# Antibody variants against ubiquitin-like protein 3

The site on ubiquitin-like protein 3 posed a mixed chemical problem. Its exposed nonpolar side chains lay among arginines, lysines and polar loops, so an antibody had to cover greasy surface without stranding charges or hydrogen-bonding groups away from water.

Target sequence: MSSHVPADMINLRLILVSGKTKEFLFSPNDSASDIAKHVYDNWPMDWEEEQVSSPNILRLIYQGRFLHGNVTLGALKLPFGKTTVMHLVARETLPEPNSQGQRNREKTGESNCCVIL

Starting antibody Fv: VH: QVQLQQSGPRLVRPSQTLSLTCAISGDSIITSNFAWSWIRQSPSRGLEWLGRTEYDEEFYNDYAVSVKSRITVNPDTSRNQFTLQLNSVTPEDTALYYCARNGQDEDGDPITGFAYWGQGTLVTVSS VL: QSALTQPASVSGSPGQSITISCTGTSSDFGYYNNVNWYQQHPDKAPKVLLYEDSKRPSGVSSRFSGSKSGNTASLTISGLQAEDQADYHCSSLIGPLIWVFGGGTKLTVL

This is the structural model for those sequences.
Amino acid sequence: MSSHVPADMINLRLILVSGKTKEFLFSPNDSASDIAKHVYDNWPMDWEEEQVSSPNILRLIYQGRFLHGNVTLGALKLPFGKTTVMHLVARETLPEPNSQGQRNREKTGESNCCVIL
Amino acid sequence: QVQLQQSGPRLVRPSQTLSLTCAISGDSIITSNFAWSWIRQSPSRGLEWLGRTEYDEEFYNDYAVSVKSRITVNPDTSRNQFTLQLNSVTPEDTALYYCARNGQDEDGDPITGFAYWGQGTLVTVSS
Amino acid sequence: QSALTQPASVSGSPGQSITISCTGTSSDFGYYNNVNWYQQHPDKAPKVLLYEDSKRPSGVSSRFSGSKSGNTASLTISGLQAEDQADYHCSSLIGPLIWVFGGGTKLTVL
């Protein structure tokens, strides 16, 4: 890759549950919510089968954890000018304001796309 | 400073439920960007990640395929702790059980692995 | 069974460099710079030595370095010291939310 990732930008390689990938450039000021919205609005043509109905159901997973929507790439101390890999998954978002807010997550967007144990 | 303190029984009979508790001090179980895990260690299998709970507006759980049918991890915000329940145990579940948190360490390093570990609880499953 | 393969043991003399390997499948390592290394002394919990293949937490000696090429990650310990005698574990994400560990390597300092 004779890239060209600008020294002040962060290159994200996003992986879908299906195994499809695409790279996008972001600034350290972009939040997880900003990224989800941008990808939704610029949905790759070869991802048509994975199209979702709203950006609000997209979530980023980085290194085994979901990113909260307001977390910025800068807060993660990601390297400039280099590629960082994340998963982009679909998740139903139905917040429940109660003391019993636990629920078991079936791996949103299917977690077996990458590895079967 | 974050500390994880484990408690629970050390001997469990086959077919019973193994239940362990991990109490958190110096941080909150609902802090964003952290996941709270159970990991076990045996001489024959080494370290084995079992499952976790994570808060993101609600609690979400994820489990290893090998134990998914038998495991539950329960967060408890009022006591700032989380529990492991492993049903229908056999002698193969004998291990040293750890709770752990992945994510940022005390110096702000963005650890992607498990930076904080409990003291460990050796559980023997014996018939 | 462990999804990641490590040698059961390695040995070295004080002052030498040694390397511990951690081998997985392409699906174990294909997506992330996410191999972590842990040091574990007897009767102690594991301690993070490296994360994201080669990054060192604050307070970890620069004698510890890591790399990954293809499906093999490597931990290198330079300037071997007696206190480096311990078990060493690698781990990886094998999917967005699932962790696996290697079987562990016992390092003996002769």

All complexes were modeled, and the binding outcomes were predicted from them rather than measured. Residues were numbered sequentially along each chain, not by an antibody scheme.

## Round 1: heavy-chain T112S

Heavy-chain Thr112, in CDR-H3, had no assignable contacts because the starting antibody could not be placed reliably. T112S: a better predicted binder, and now the current lead. The serine lay against target Gln63. Removing a methyl group may have eased the fit, but without a starting pose the cause remained uncertain.

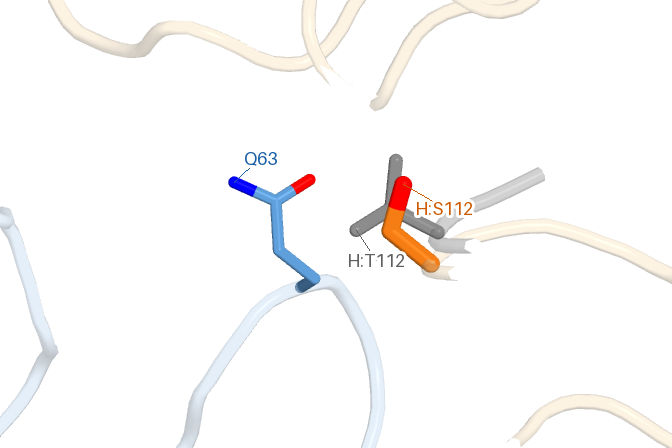
Heavy-chain T112S beside target Gln63, with the old side chain gray, the new one orange and target residues blue. In every panel, a dashed line is a polar contact in that particular model; only those that persist from model to model count as bonds in the text.

## Round 2: heavy-chain Y60L, light-chain K55N

Heavy-chain Tyr60 (CDR-H2) rested against target Arg91 and Arg105, while light-chain Lys55 (CDR-L2) grazed target Pro79. The paired change seemed to hurt predicted binding and was dropped.

The leucine kept only target Arg105, the asparagine found no steady partner, and in the shifted pose heavy-chain Pro110 left target Lys77. Losing an aromatic face suited to arginine may have mattered, though neither mutation was tested alone.

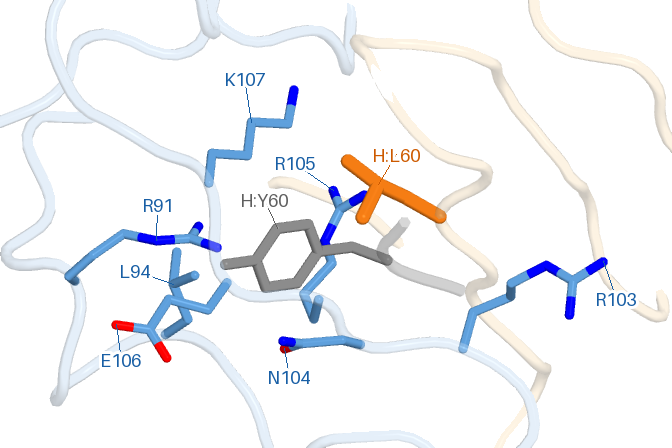
Heavy-chain Y60L with nearby target residues, including Arg91, Leu94 and Arg105.

## Round 3: heavy-chain F59D

Heavy-chain Phe59 (CDR-H2) only brushed target Gly101. In the F59D variant, predicted recognition was essentially intact, and the current lead stayed. The aspartate made no lasting contact, and a pose shift took heavy-chain Ser32 off target His68. The ring had apparently contributed little.

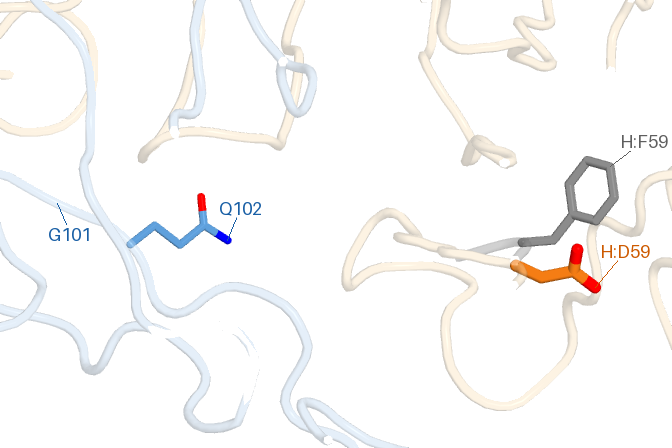
Heavy-chain F59D near target Gly101 and Gln102.

## Round 4: heavy-chain N102L, light-chain Y31Q

Heavy-chain Asn102 (CDR-H3) hydrogen-bonded to target Arg65, and light-chain Tyr31 (CDR-L1) skimmed target Val85. N102L with Y31Q: a better binder in the model, so both were carried forward.

The leucine settled against target Gly64, while the glutamine had no stable contact. As the pose moved, heavy-chain Glu58 formed a salt bridge with target Arg91, and light-chain Tyr32 traded target His87 for Ile15. Glycine leaves its backbone accessible to a nonpolar side chain, which may have suited leucine, but this round did not separate the mutations.

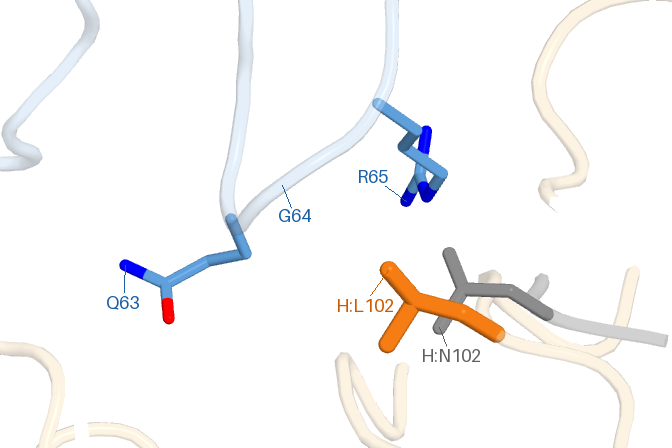
Heavy-chain N102L beside target Gln63, Gly64 and Arg65.

## Round 5: heavy-chain N61F, light-chain L93N

Heavy-chain Asn61 (CDR-H2) lightly touched target Glu106, and light-chain Leu93 (CDR-L3) covered target Gln63 and Gly64. The double change seemed to hurt predicted binding severely and was discarded.

No reliable pose remained to inspect. A polar replacement for the leucine could have spoiled packing on that loop, or the added phenylalanine could have crowded its surroundings.

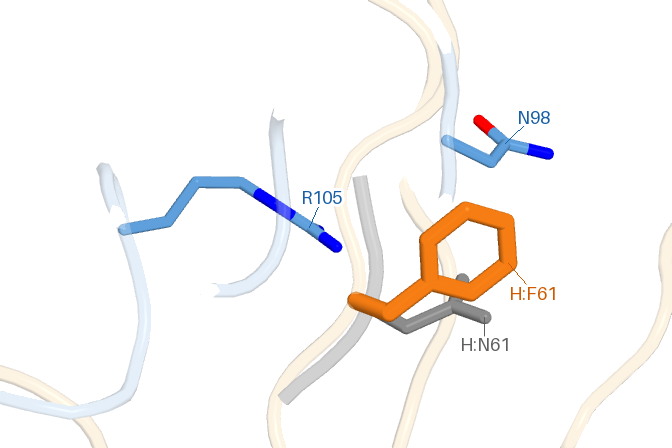
Heavy-chain N61F, with the variant laid onto the earlier design's pose, near target Asn98 and Arg105.

## Round 6: heavy-chain S32H and Q104W, light-chain N33V and L97F

Heavy-chain Ser32 (CDR-H1) touched target His68, and light-chain Leu97 (CDR-L3) lay across target Ile61, Gly64 and Phe66. Heavy-chain Gln104 (CDR-H3) and light-chain Asn33 (CDR-L1) had no steady target partners. In the combined variant, predicted recognition was better, and it became the current lead.

The histidine added a hydrogen bond to target His68, and the tryptophan reached target Leu76. The phenylalanine kept the leucine's partners, while the valine stayed unengaged. The pose shifted, bringing light-chain Tyr32 onto target Arg13 and light-chain Lys55 to the backbone of target Lys77, while light-chain Glu52 left target Gln63. Larger rings plausibly covered more surface, but no single mutation could be credited.

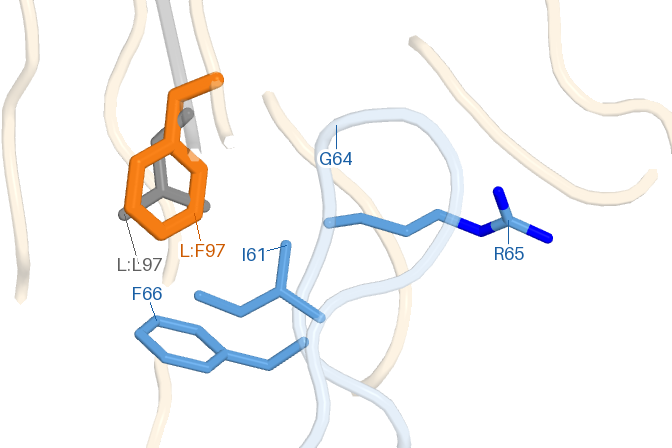
Light-chain L97F with target Ile61, Gly64, Arg65 and Phe66.

## Round 7: heavy-chain F34V

Heavy-chain Phe34 (CDR-H1) had no consistent contact with the target. F34V: a better binder by prediction, adopted as the current lead.

The valine only grazed target Arg65, but the pose adjusted and heavy-chain Arg52 gained a hydrogen bond to the backbone of target Gly64. The benefit was probably indirect, with reduced bulk letting neighboring loops settle.

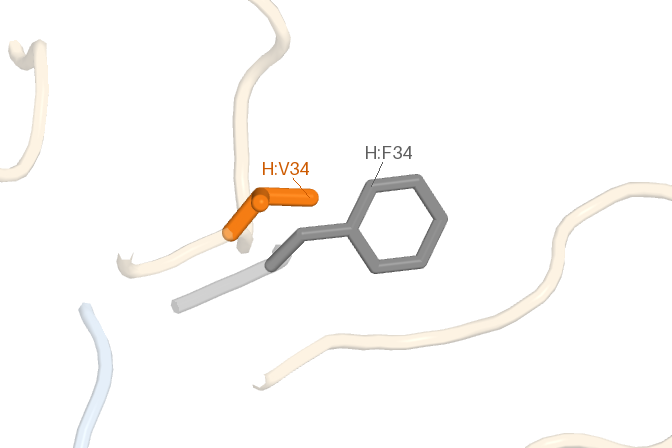
Heavy-chain F34V, with no target residue close enough to be drawn.

## Round 8: heavy-chain R52E

Heavy-chain Arg52 (CDR-H2) donated a hydrogen bond to the backbone of target Gly64. The R52E change seemed to hurt modeled binding, so arginine stayed.

In an altered pose, the new glutamate and heavy-chain Glu54 both formed salt bridges with target Arg105, and heavy-chain Glu58 met target Arg103. Glutamate cannot donate to a backbone carbonyl, and the new charge pairs apparently did not compensate.

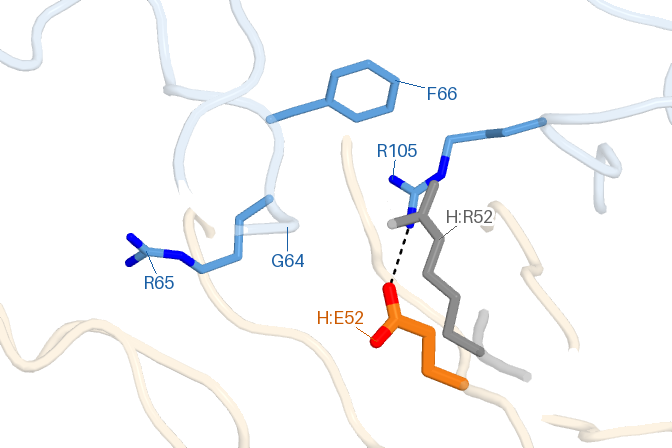
Heavy-chain R52E with target Gly64, Arg65, Phe66 and Arg105.

## Round 9: light-chain K55E

Light-chain Lys55 hydrogen-bonded to the backbone of target Lys77. In the K55E variant, computed recognition was about the same, and the mutation was not kept.

The glutamate formed a salt bridge with target Lys82, perhaps an even exchange. Nearby, light-chain Tyr32 moved from target Val85 to Ile15 and Thr21, the light-chain Gln31 backbone bonded to target Arg13, and light-chain Asn34 left target Gln63.

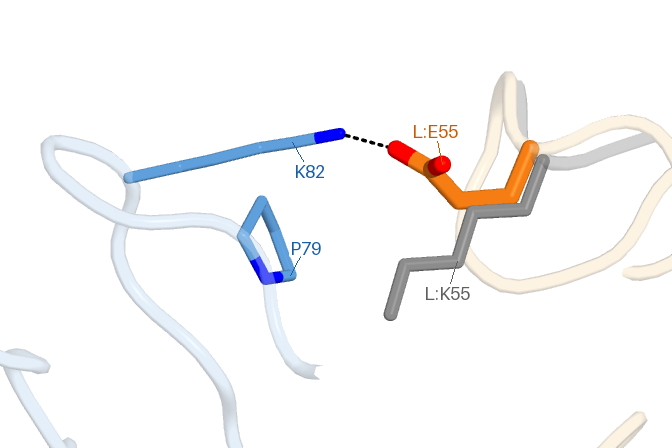
Light-chain K55E, with the old binder laid onto the new pose, near target Pro79 and Lys82.

## Round 10: heavy-chain S112N

In the current lead, heavy-chain Ser112 touched target Gln63 and hydrogen-bonded to target Arg65. S112N: no appreciable change in predicted binding, so serine remained.

Asparagine preserved both contacts and added a hydrogen bond from its backbone to target Gln63. Heavy-chain Arg52 lost its bond to target Gly64, possibly offsetting that gain.

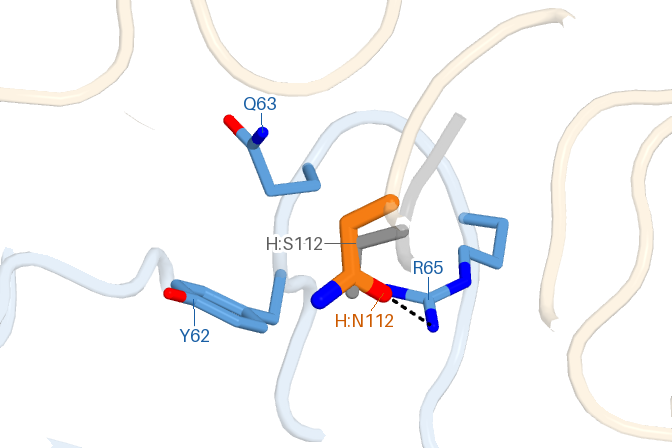
Heavy-chain S112N beside target Tyr62, Gln63 and Arg65.

## Round 11: heavy-chain E54Y

Heavy-chain Glu54 (CDR-H2) lay against target Arg65 and Phe66 and hydrogen-bonded to the latter's backbone. The E54Y change seemed to hurt in the model and was set aside.

Tyrosine retained only the packing on target Phe66. The pose shifted, heavy-chain Asp56 and Tyr60 both left that residue, and heavy-chain Glu57 lost its salt bridge to target Arg91. Replacing a compact hydrogen-bond acceptor with a bulky ring probably unseated the loop.

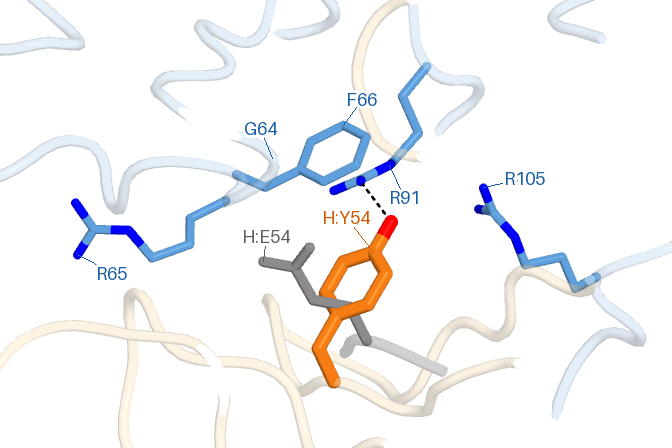
Heavy-chain E54Y among target residues including Arg65, Phe66 and Arg91.

## Round 12: heavy-chain L102S

Heavy-chain Leu102 sat against target Gly64. In the L102S variant, predicted recognition was far poorer, and leucine was retained.

Serine made no steady contact. In the rearranged complex, light-chain Pro96 and Phe97 lost target Ile61 and Phe66, respectively, and heavy-chain Glu57 lost target Arg91. Heavy-chain Glu58 met target Arg103 and heavy-chain Glu54 paired with target Arg105, which also came close to the like-charged heavy-chain Arg52. This single mutation suggested that nonpolar bulk here supported the wider interface, consistent with round 4.

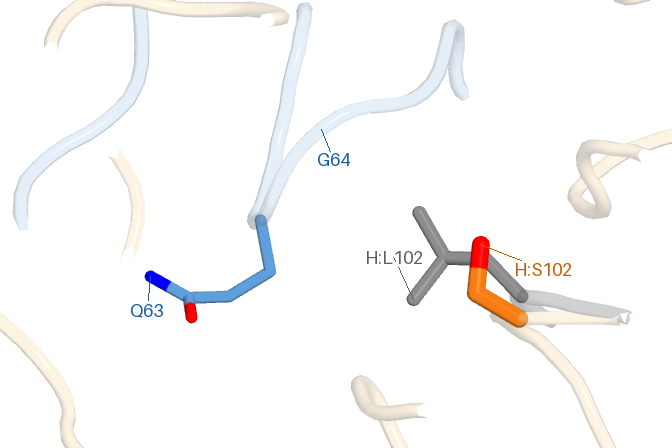
Heavy-chain L102S beside target Gln63 and Gly64.

## Round 13: heavy-chain S112V

Heavy-chain Ser112 contacted target Gln63 and hydrogen-bonded to target Arg65. S112V: essentially no change in computed binding, and the current lead stood.

Valine held neither contact. As the pose moved, light-chain Tyr32 exchanged target Val85 for Ile15, and light-chain Asn34 and Lys55 lost their partners. Heavy-chain Tyr60 and Asn61 reached target Cys113 and Asn112, respectively. The serine's contacts thus looked dispensable in this background. Because valine is branched like threonine, branching alone could not explain round 1.

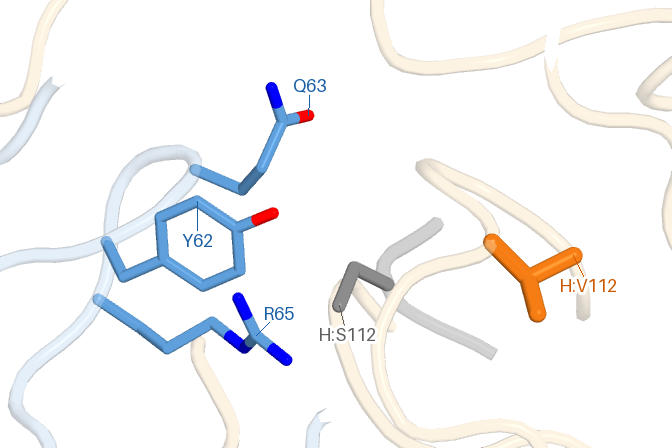
Heavy-chain S112V with target Tyr62, Gln63 and Arg65.

## Round 14: heavy-chain H32T

Heavy-chain His32 leaned on target His68 and hydrogen-bonded to it. The H32T change seemed to do nothing to predicted binding and was not adopted. Threonine kept the packing without the bond, and heavy-chain Asn33 also packed against target His68. Neither the ring nor its hydrogen bond appeared essential.

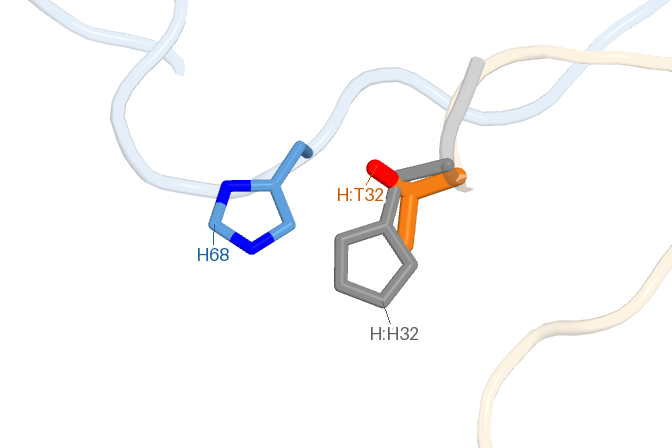
Heavy-chain H32T beside target His68.

## The best design

The round 7 variant ranked best overall, with far better predicted binding than the start and a confidently modeled interface. It carried heavy-chain S32H, F34V, N102L, Q104W and T112S, plus light-chain Y31Q, N33V and L97F.

Final sequence: VH: QVQLQQSGPRLVRPSQTLSLTCAISGDSIITHNVAWSWIRQSPSRGLEWLGRTEYDEEFYNDYAVSVKSRITVNPDTSRNQFTLQLNSVTPEDTALYYCARLGWDEDGDPISGFAYWGQGTLVTVSS VL: QSALTQPASVSGSPGQSITISCTGTSSDFGQYVNVNWYQQHPDKAPKVLLYEDSKRPSGVSSRFSGSKSGNTASLTISGLQAEDQADYHCSSLIGPFIWVFGGGTKLTVL

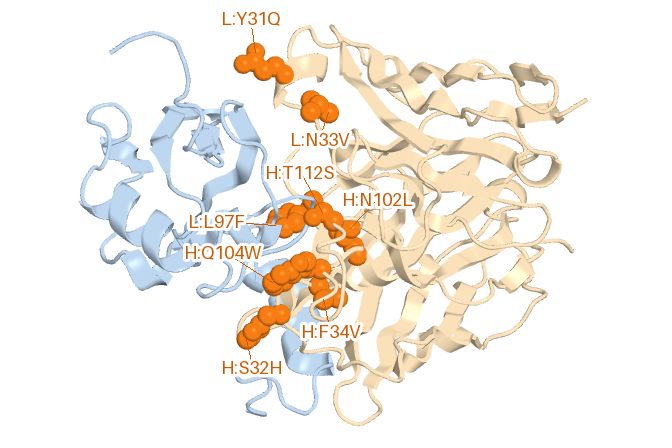
The whole final complex, with the target pale blue, the binder pale orange and side chains that differ from the start as orange spheres.

## What the target wants from a binder

The predictions favored close packing and backbone hydrogen bonds around the target's Gln63 to Phe66 loop. Single mutations supported nonpolar leucine at heavy-chain 102, the donor arginine at heavy-chain 52, the acceptor glutamate at heavy-chain 54, and valine over a bulky ring at heavy-chain 34.

Combined mutations gave less direct support to light-chain Leu93 over target Gln63 and Gly64, light-chain Phe97 on target Ile61 and Phe66, and heavy-chain Tyr60 against target Arg91. The same held for heavy-chain Trp104, which ended up on target Val71 and Ala75. Acidic heavy-chain Asp56 and Glu57 paired with target Arg59 and Arg91 but were never varied. Heavy-chain 32, 59 and 112 and light-chain 55 each tolerated at least one substitution.

The models disfavored a small polar residue at heavy-chain 102, an aromatic ring at heavy-chain 54 and charge reversal at heavy-chain 52. New salt bridges to target Arg105 did not make up for lost contacts on the central loop.